# Fitting a nanobody to a Flavobacterium STAS/SEC14 domain

A surface that mixes oily and polar side chains poses a chemical problem: covering it takes water away from both, and the polar groups need something in return. Our target, a STAS/SEC14 domain-containing protein from Flavobacterium, offers such a surface, built largely from helices. The binder is a nanobody that meets it with all three CDR loops.

Target sequence: MNIVITAENRDDYLFVVSKGEIESSQELAVHAGMIYEEFMKYAPKKVLIYQLETTFPTELSAYLTLVNHYIENFSNEAISAKVAVVIAEEYKEIGEFWETVCTNRGFLYHSFTDLDKAERWLLK

Starting nanobody: EVQLVESGGGLVQPGGSLRLSCTTSTSIFSLSTMGWYRQAPGKQRELVASIYGNGVAKYADSMKGRFTISRDNARNTVFLEMNNLTTEDTAVYYCNARLYASFPLPQEYWGQGTQVTVSS

The two are predicted to dock like this:
């Protein structure tokens, strides 16, 4: 696992870039934690997470283990940030899966494969 | 029902050492980011150190070089080794577990704390 996270606080949103290879449920959790730490530094209202140079596990089982435990323990605490993620086309189905998990829990979270579309949605 | 049980606190002289332990009942310990926080009287709770499931550790700047966080995933246990203690390290030390799934808020659990007192 070789994850690099960088963040740039732009006028309209926090721009987060993720690069590296994620191969397991544990690495998914570490990756999520690294992004959350950047979010906590800036406490932004809007976040664009650029992940075109991030590779993800291809096995759905890696995601289900983490999601099922998270769902069972989820508190009803609302998050106010609006989040757009941009993911490589080959991971589109994974992005849609995660979007469904998030929106079913009331989070403003949307997955895209096109940066311009993501930015336009985020700034509406 | 996630329970975090701290141990190893106590009274120690300045310059001394202590090792704190925290054992958890959660079956997903290896996915969780574990941490130690402390709270001195009249102060806000502050991060001391945290360690991701993969063993990568982070430290607050003020603890640099004196404290070591480690984990044993087989025993669901996280440790804090504290060296060269001063009276400024006197506080209640809390074990923390965080499960990060995606960008929503993490699931977070706290222990009840263990007192560390550094006094001549």
């Amino acid at each position: 696992m070789n994850i690099v996270i960088t963040a740039e606080n732009r006028d309209d949103y926090l721009f987060v870039v993720s690069k590296g290879e994620i191969e397991s449920s544990q690495e998914l959790a570490v990756h999520a934690g690294m992004i959350y730490e950047e979010f906590m530094k800036y406490a932004p209202k809007k976040v664009l997470i650029y992940q075109l140079e991030t590779t993800f596990p291809t096995e759905l089982s890696a995601y289900l283990t983490l999601v099922n435990h998270y769902i069972e323990n989820f508190s009803n605490e609302a998050i106010s940030a609006k989040v757009a993620v941009v993911i490589a086309e080959e991971y589109k189905e994974i992005g849609e899966f995660w979007e469904t998990v998030c929106t079913n829990r009331g989070f403003l979270y949307h997955s895209f494969t096109d940066l311009d579309k993501a930015e336009r949605w985020l700034l509406k | 029902e996630v329970q975090l049980v701290e141990s190893g606190g106590g009274l120690v002289q300045p310059g001394g050492s202590l090792r704190l332990s925290c054992t958890t009942s959660t079956s997903i310990f290896s996915l969780s980011t574990m941490g130690w926080y402390r709270q001195a009287p009249g102060k806000q709770r502050e991060l001391v150190a945290s360690i991701y499931g993969n063993g990568v550790a982070k430290y607050a700047d003020s603890m640099k070089g004196r404290f070591t966080i480690s984990r044993d995933n087989a025993r669901n246990t996280v440790f804090l080794e504290m060296n060269n203690l001063t009276t400024e390290d006197t506080a209640v030390y809390y074990c923390n577990a965080r499960l990060y799934a995606s960008f929503p808020l993490p699931q977070e659990y706290w222990g009840q704390g263990t007192q560390v007192t550094v006094s001549s």

All structures here are computer models, and all binding outcomes are predictions drawn from them. Residues are numbered sequentially along each chain, without an antibody numbering scheme. Every swap is made in the binder, and each round is compared with the working design, the best so far.

## Round 1: Q107L

Against the target, the Q107L form is predicted to perform on a par with the working design. In CDR3, glutamine rests on target Y70, N73 and F74 and hydrogen-bonds to the N73 backbone. Leucine loses that bond and lies against H69, Y70 and N73, perhaps an even trade. Glutamine stays.

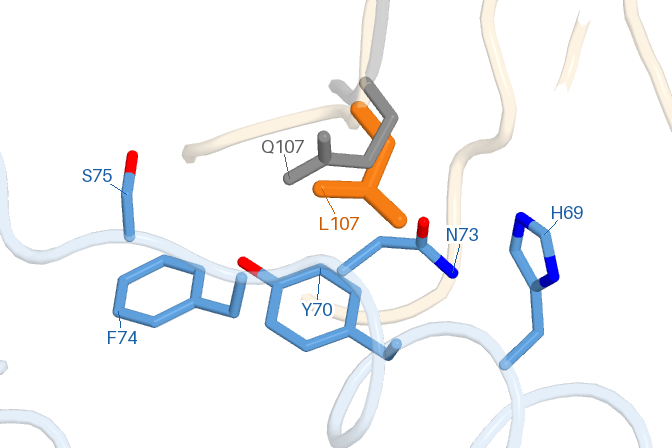
Q107L near target H69, Y70, N73 and F74, with the old side chain gray, the new one orange and target residues blue. In every panel, a dashed line is a polar contact in that particular model; a bond that most other predictions lack is treated as absent in the text.

## Round 2: A101P and F103I

This CDR3 pair outperforms the working design in the prediction. Position 101 keeps target Y70 and trades L66 for W98. Position 103 moves from target I35, F39 and V83 to target W98 and Y109. Proline may stiffen the loop while the smaller isoleucine lets it resettle, but neither is tested alone. Both carry forward.

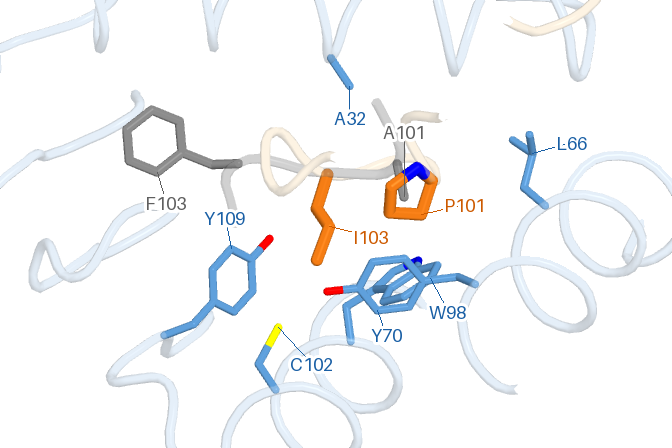
A101P and F103I near target Y70, W98 and Y109, with the old binder laid onto the new pose.

## Round 3: S30D and K58Y

Introduced together, S30D and K58Y severely compromise predicted affinity. The S30 backbone in CDR1 had hydrogen-bonded to target Q26, and K58 in CDR2 had formed a salt bridge with E37. The variant has no reliable pose. Adding a negative charge and removing a positive one could both hurt near an acidic surface. Neither is kept.

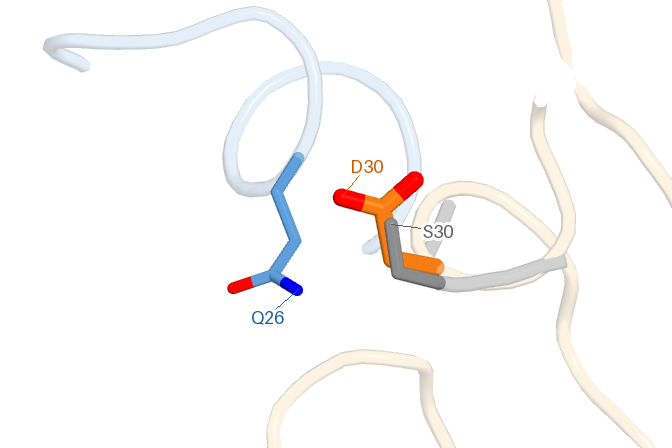
S30D beside target Q26.

## Round 4: G53A and P106L

With G53A and P106L, the modelled binder holds the target more firmly. In CDR2, position 53 exchanges a backbone hydrogen bond to target Q26 for packing against it. Leucine at CDR3 position 106 stays on Y36, while binder I103 gains target I35 and I49. Better nonpolar packing may explain the shared gain. Both join the working design.

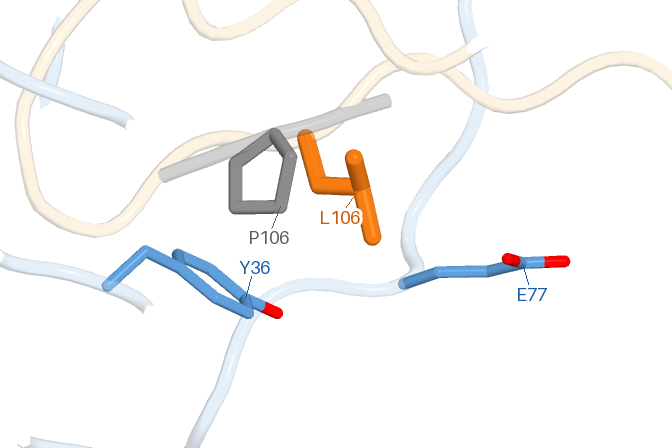
P106L beside target Y36 and E77.

## Round 5: Y109R

For Y109R, the computed call is no difference. This CDR3 tyrosine hydrogen-bonds to target H69 in the working design, whereas arginine bonds to the side chain and backbone of N73. One polar attachment seems to substitute for another, and tyrosine stays.

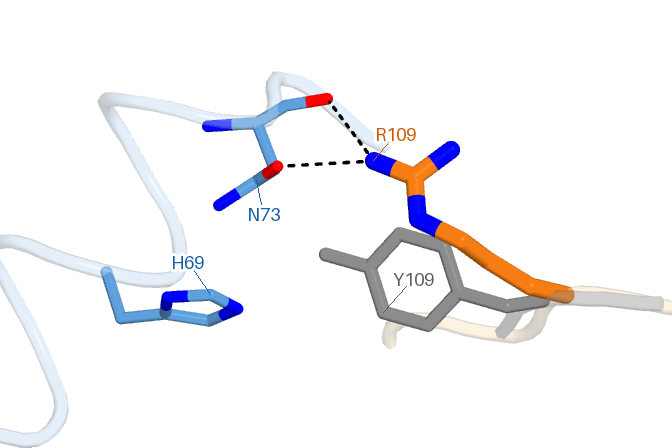
Binder swap Y109R near target H69 and N73.

## Round 6: Y52Q

The Y52Q form is predicted to perform worse than the working design. The CDR2 tyrosine covers target V30, M34 and E37 and hydrogen-bonds to E37. Glutamine retains only V30. The ring probably matters because it both covers a nonpolar helix face and positions a hydroxyl by the carboxylate. Tyrosine stays.

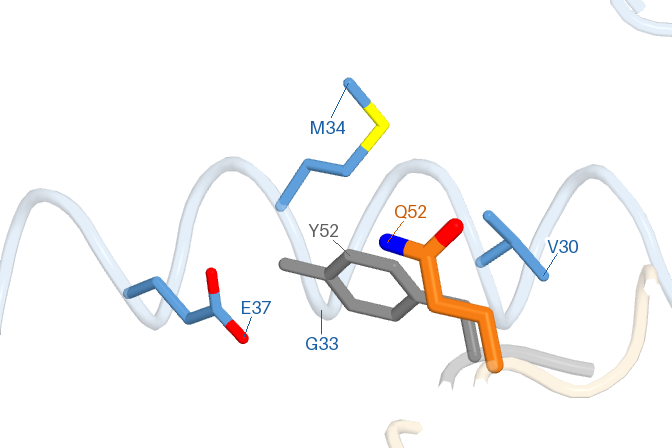
Y52Q against target V30, G33, M34 and E37.

## Round 7: Y100F

In predicted standing, Y100F matches the working design. Either ring at this CDR3 position sits against target A32, G33 and Y36, so the hydroxyl appears to add little. The swap is not adopted.

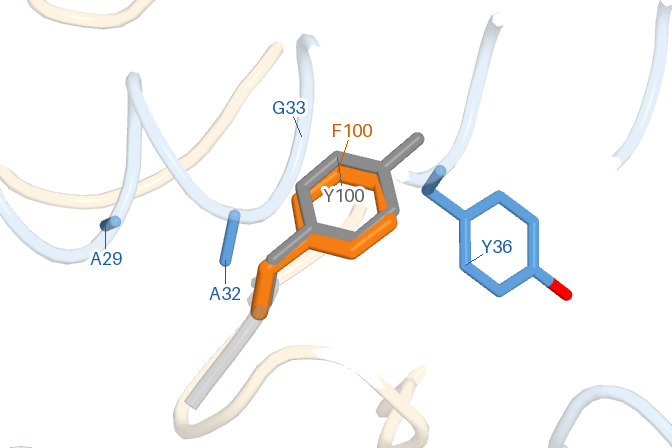
Y100F against target A32, G33 and Y36.

## Round 8: N54T and L99M

Together, N54T and L99M lower the expected affinity. In CDR2, asparagine rests on target V30, while threonine only grazes V30 and E27. In CDR3, methionine keeps leucine's contact with H69. Binder Y52 also loses its packing on M34 and E37, suggesting a loosened CDR2, though either swap could be responsible. Both are dropped.

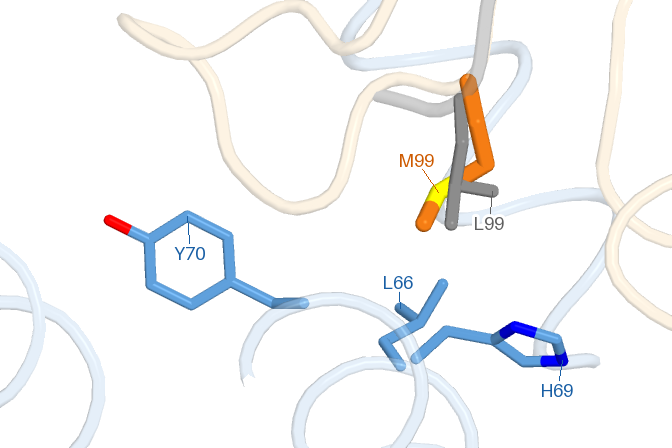
L99M near target L66, H69 and Y70.

## Round 9: N54D

With N54D, the binder is predicted to hold the target far less firmly. Aspartate touches target V30 just as asparagine does, so contacts alone do not explain the drop. Charge may: a carboxylate is costly to strip of water beside a valine, and acidic target E27 is nearby. Asparagine stays.

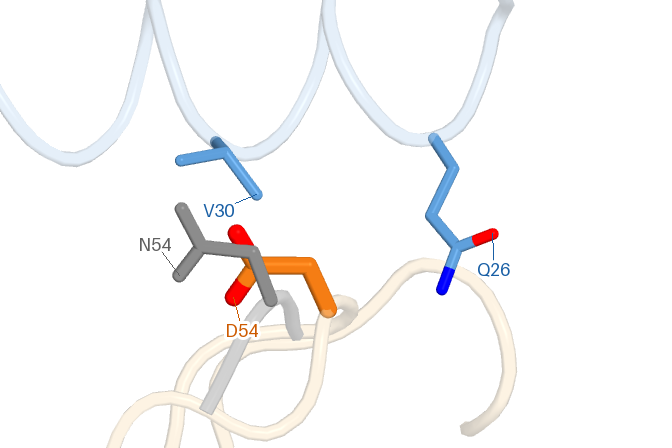
N54D near target Q26 and V30.

## Round 10: I28V and L31F

For these CDR1 swaps, the modelled call is worse. Valine loses isoleucine's contact with target H69. Phenylalanine keeps leucine's partners, S25 and Q26, and adds T65, L66 and H69. The ring may crowd the loop, or the loss at 28 may outweigh its wider reach. Neither carries forward.

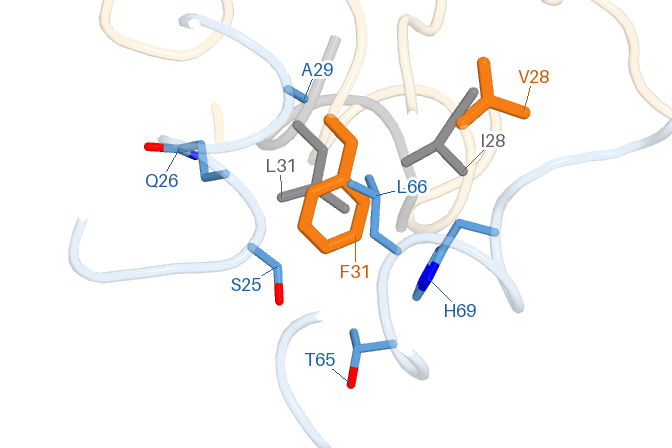
I28V and L31F near target S25, Q26, L66 and H69.

## Round 11: S50R and Y100F

This form is predicted to perform worse than the working design. In CDR2, serine has no lasting target contact, while arginine forms a salt bridge with E37. Phenylalanine keeps target A32, G33 and Y36. Since Y100F alone was neutral, arginine is the likelier cause, perhaps costing more to bury than its bridge repays. Both are discarded.

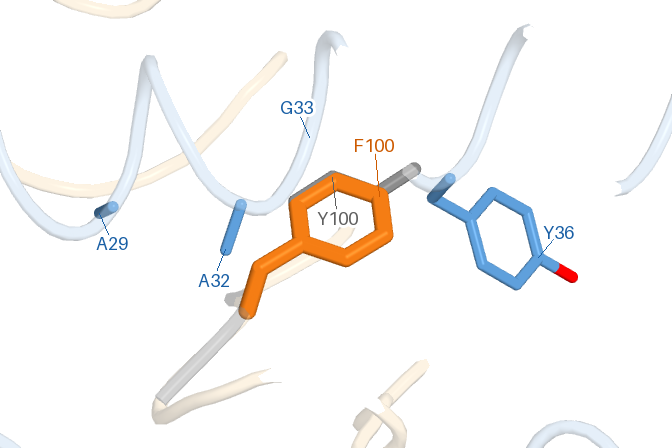
Y100F beside target A29, A32, G33 and Y36.

## Round 12: L99Y and Y109K

This CDR3 pair matches the working design in the prediction. Tyrosine at 99 keeps target H69, adds L66 and Y70, and hydrogen-bonds to the L66 backbone. Lysine at 109 loses the bond to H69 and finds no stable partner. Gain and loss may cancel, and the working design stands.

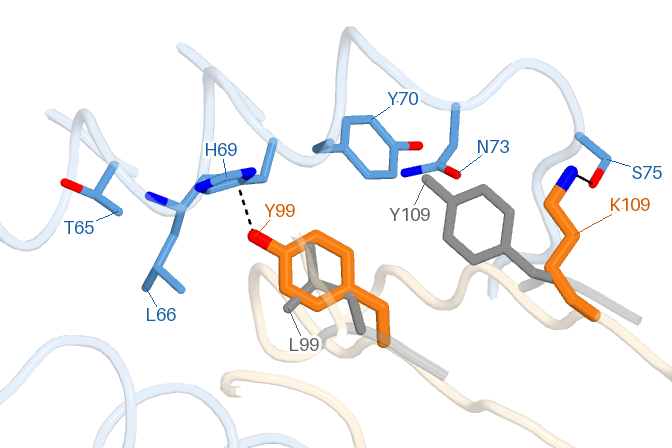
L99Y and Y109K near target L66, H69, Y70 and N73.

## Round 13: Q107N

Introduced into CDR3, Q107N improves predicted affinity. Both amides lie against target Y70, N73 and S75, and asparagine actually lacks glutamine's hydrogen bonds to the N73 and S75 backbones. The contacts therefore leave the gain unexplained, though a shorter side chain may fit with less strain. Asparagine is adopted.

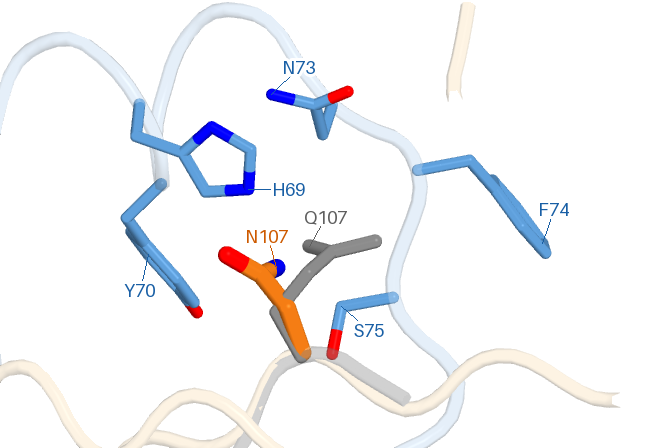
Q107N near target Y70, N73 and S75.

## Round 14: Y100W and L106W

With both CDR3 tryptophans, the modelled binder holds the target less firmly. W100 meets the same target residues as tyrosine: A32, G33 and Y36. W106 keeps Y36 and E77 and adds A78, but loses leucine's backbone hydrogen bond to S75. Their combined bulk may crowd target Y36. Neither is kept.

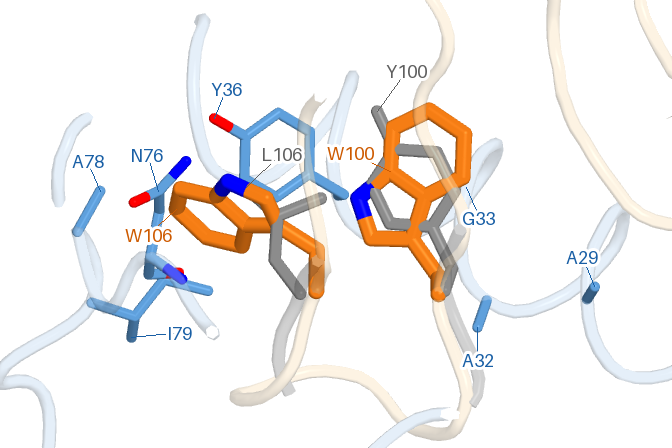
Y100W and L106W near target A32, G33, Y36 and A78.

## Round 15: L105W and L106Q

For this CDR3 pair, the computed call is far worse. L105 nestles among target Y70, W98, C102 and F107, and tryptophan trades W98 for V101. Glutamine at 106 keeps Y36 but loses E77 and the S75 bond. Binder P101 also leaves L66 and W98, suggesting that the pair unseats the loop. Both leucines stay.

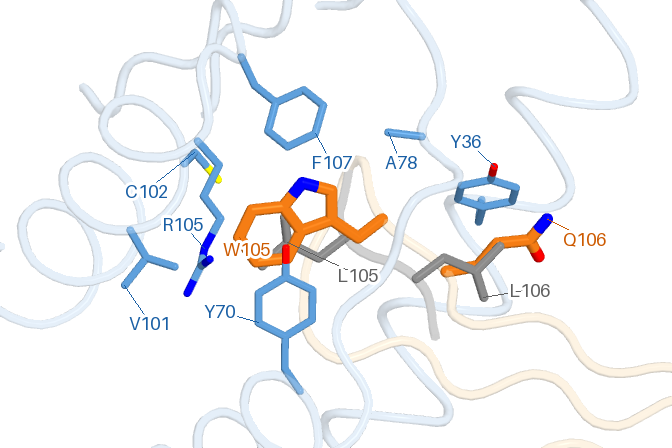
L105W and L106Q near target Y36, Y70, V101, C102 and F107.

## Round 16: N54E

The N54E form is predicted to perform far worse than the working design. Asparagine sits on target V30, but with glutamate the model finds no dependable pose. Alongside N54D, this suggests that the site rejects negative charge at either side-chain length. The swap is dropped.

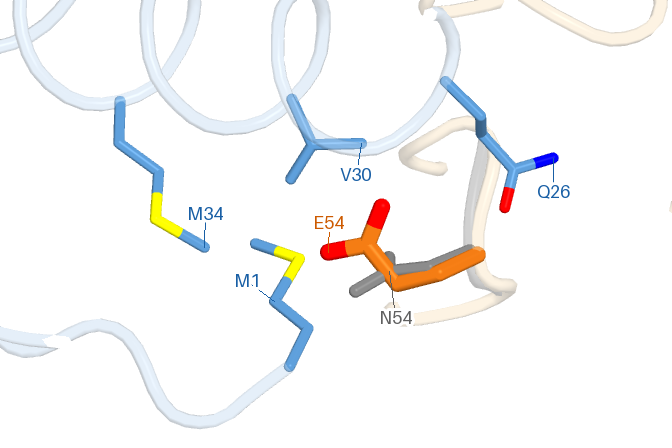
N54E near target Q26, V30 and M34, with the variant laid onto the earlier design's pose.

## Round 17: Y100A

In predicted standing, Y100A outperforms the working design. Alanine keeps target Y36 and gives up A32 and G33. CDR1 rearranges too: binder S27 gains hydrogen bonds to target H69 and N73, while binder S30 loses its bond to Q26. Removing the ring may let the nanobody settle differently, which phenylalanine and tryptophan would not allow. Alanine carries forward.

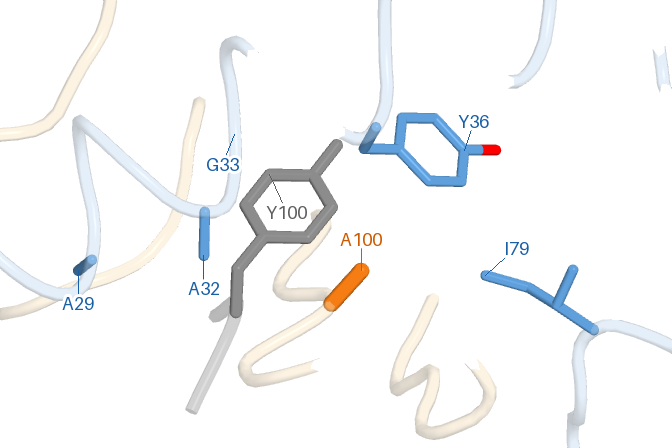
Y100A near target A32, G33 and Y36.

## Round 18: N107Q

Restoring glutamine with N107Q compromises predicted affinity. In the current pose, asparagine hydrogen-bonds to the backbones of target Y70, N73 and S75. Glutamine bonds to the H69 backbone instead and loses contact with F74 and S75. As in round 13, the shorter amide appears to fit better, and it stays.

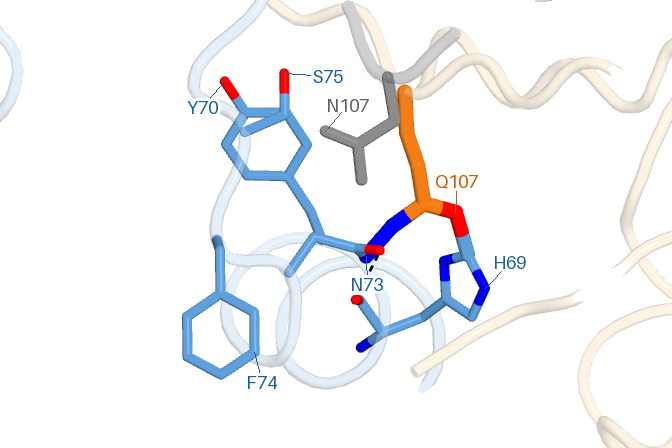
N107Q near target H69, Y70, N73, F74 and S75.

## What this target wants

The best design comes from round 17 and carries G53A, Y100A, A101P, F103I, P106L and Q107N. It is predicted to bind far better than the starting nanobody, with a confidently modelled interface.

Final nanobody: EVQLVESGGGLVQPGGSLRLSCTTSTSIFSLSTMGWYRQAPGKQRELVASIYANGVAKYADSMKGRFTISRDNARNTVFLEMNNLTTEDTAVYYCNARLAPSIPLLNEYWGQGTQVTVSS

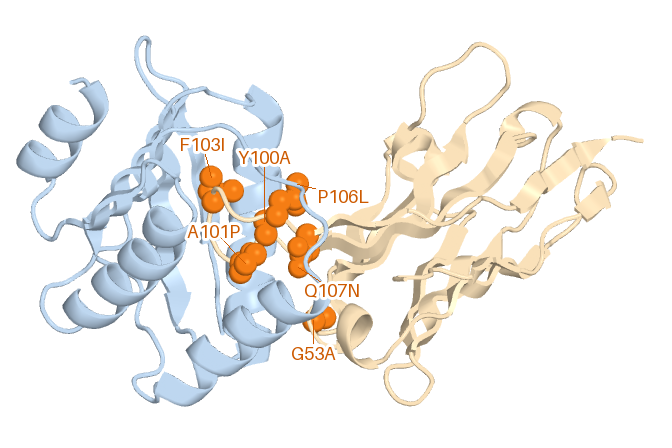
The final complex, with the target pale blue, the binder pale orange and side chains that differ from the start as orange spheres.

The predictions favor a CDR3 of modestly sized nonpolar side chains. Binder P101 and L105 meet target Y70 and W98, I103 reaches F39, I79 and V83, and L106 covers Y36 and I79. Position 100 does best with little bulk. Position 107 prefers a short amide facing the target backbone from Y70 to S75, while binder position 109 tolerates arginine.

In CDR2, the models favor tyrosine at 52, spanning target V30 to E37, and neutral asparagine at 54. In CDR1, they favor keeping I28 and L31 near target H69.

The clearest thing to avoid is an acid at 54. Combinations that put tryptophans into CDR3, arginine at 50, or S30D with K58Y also lower predicted binding. Extra contacts are no guarantee here: the predictions favor side chains sized to the space the target offers.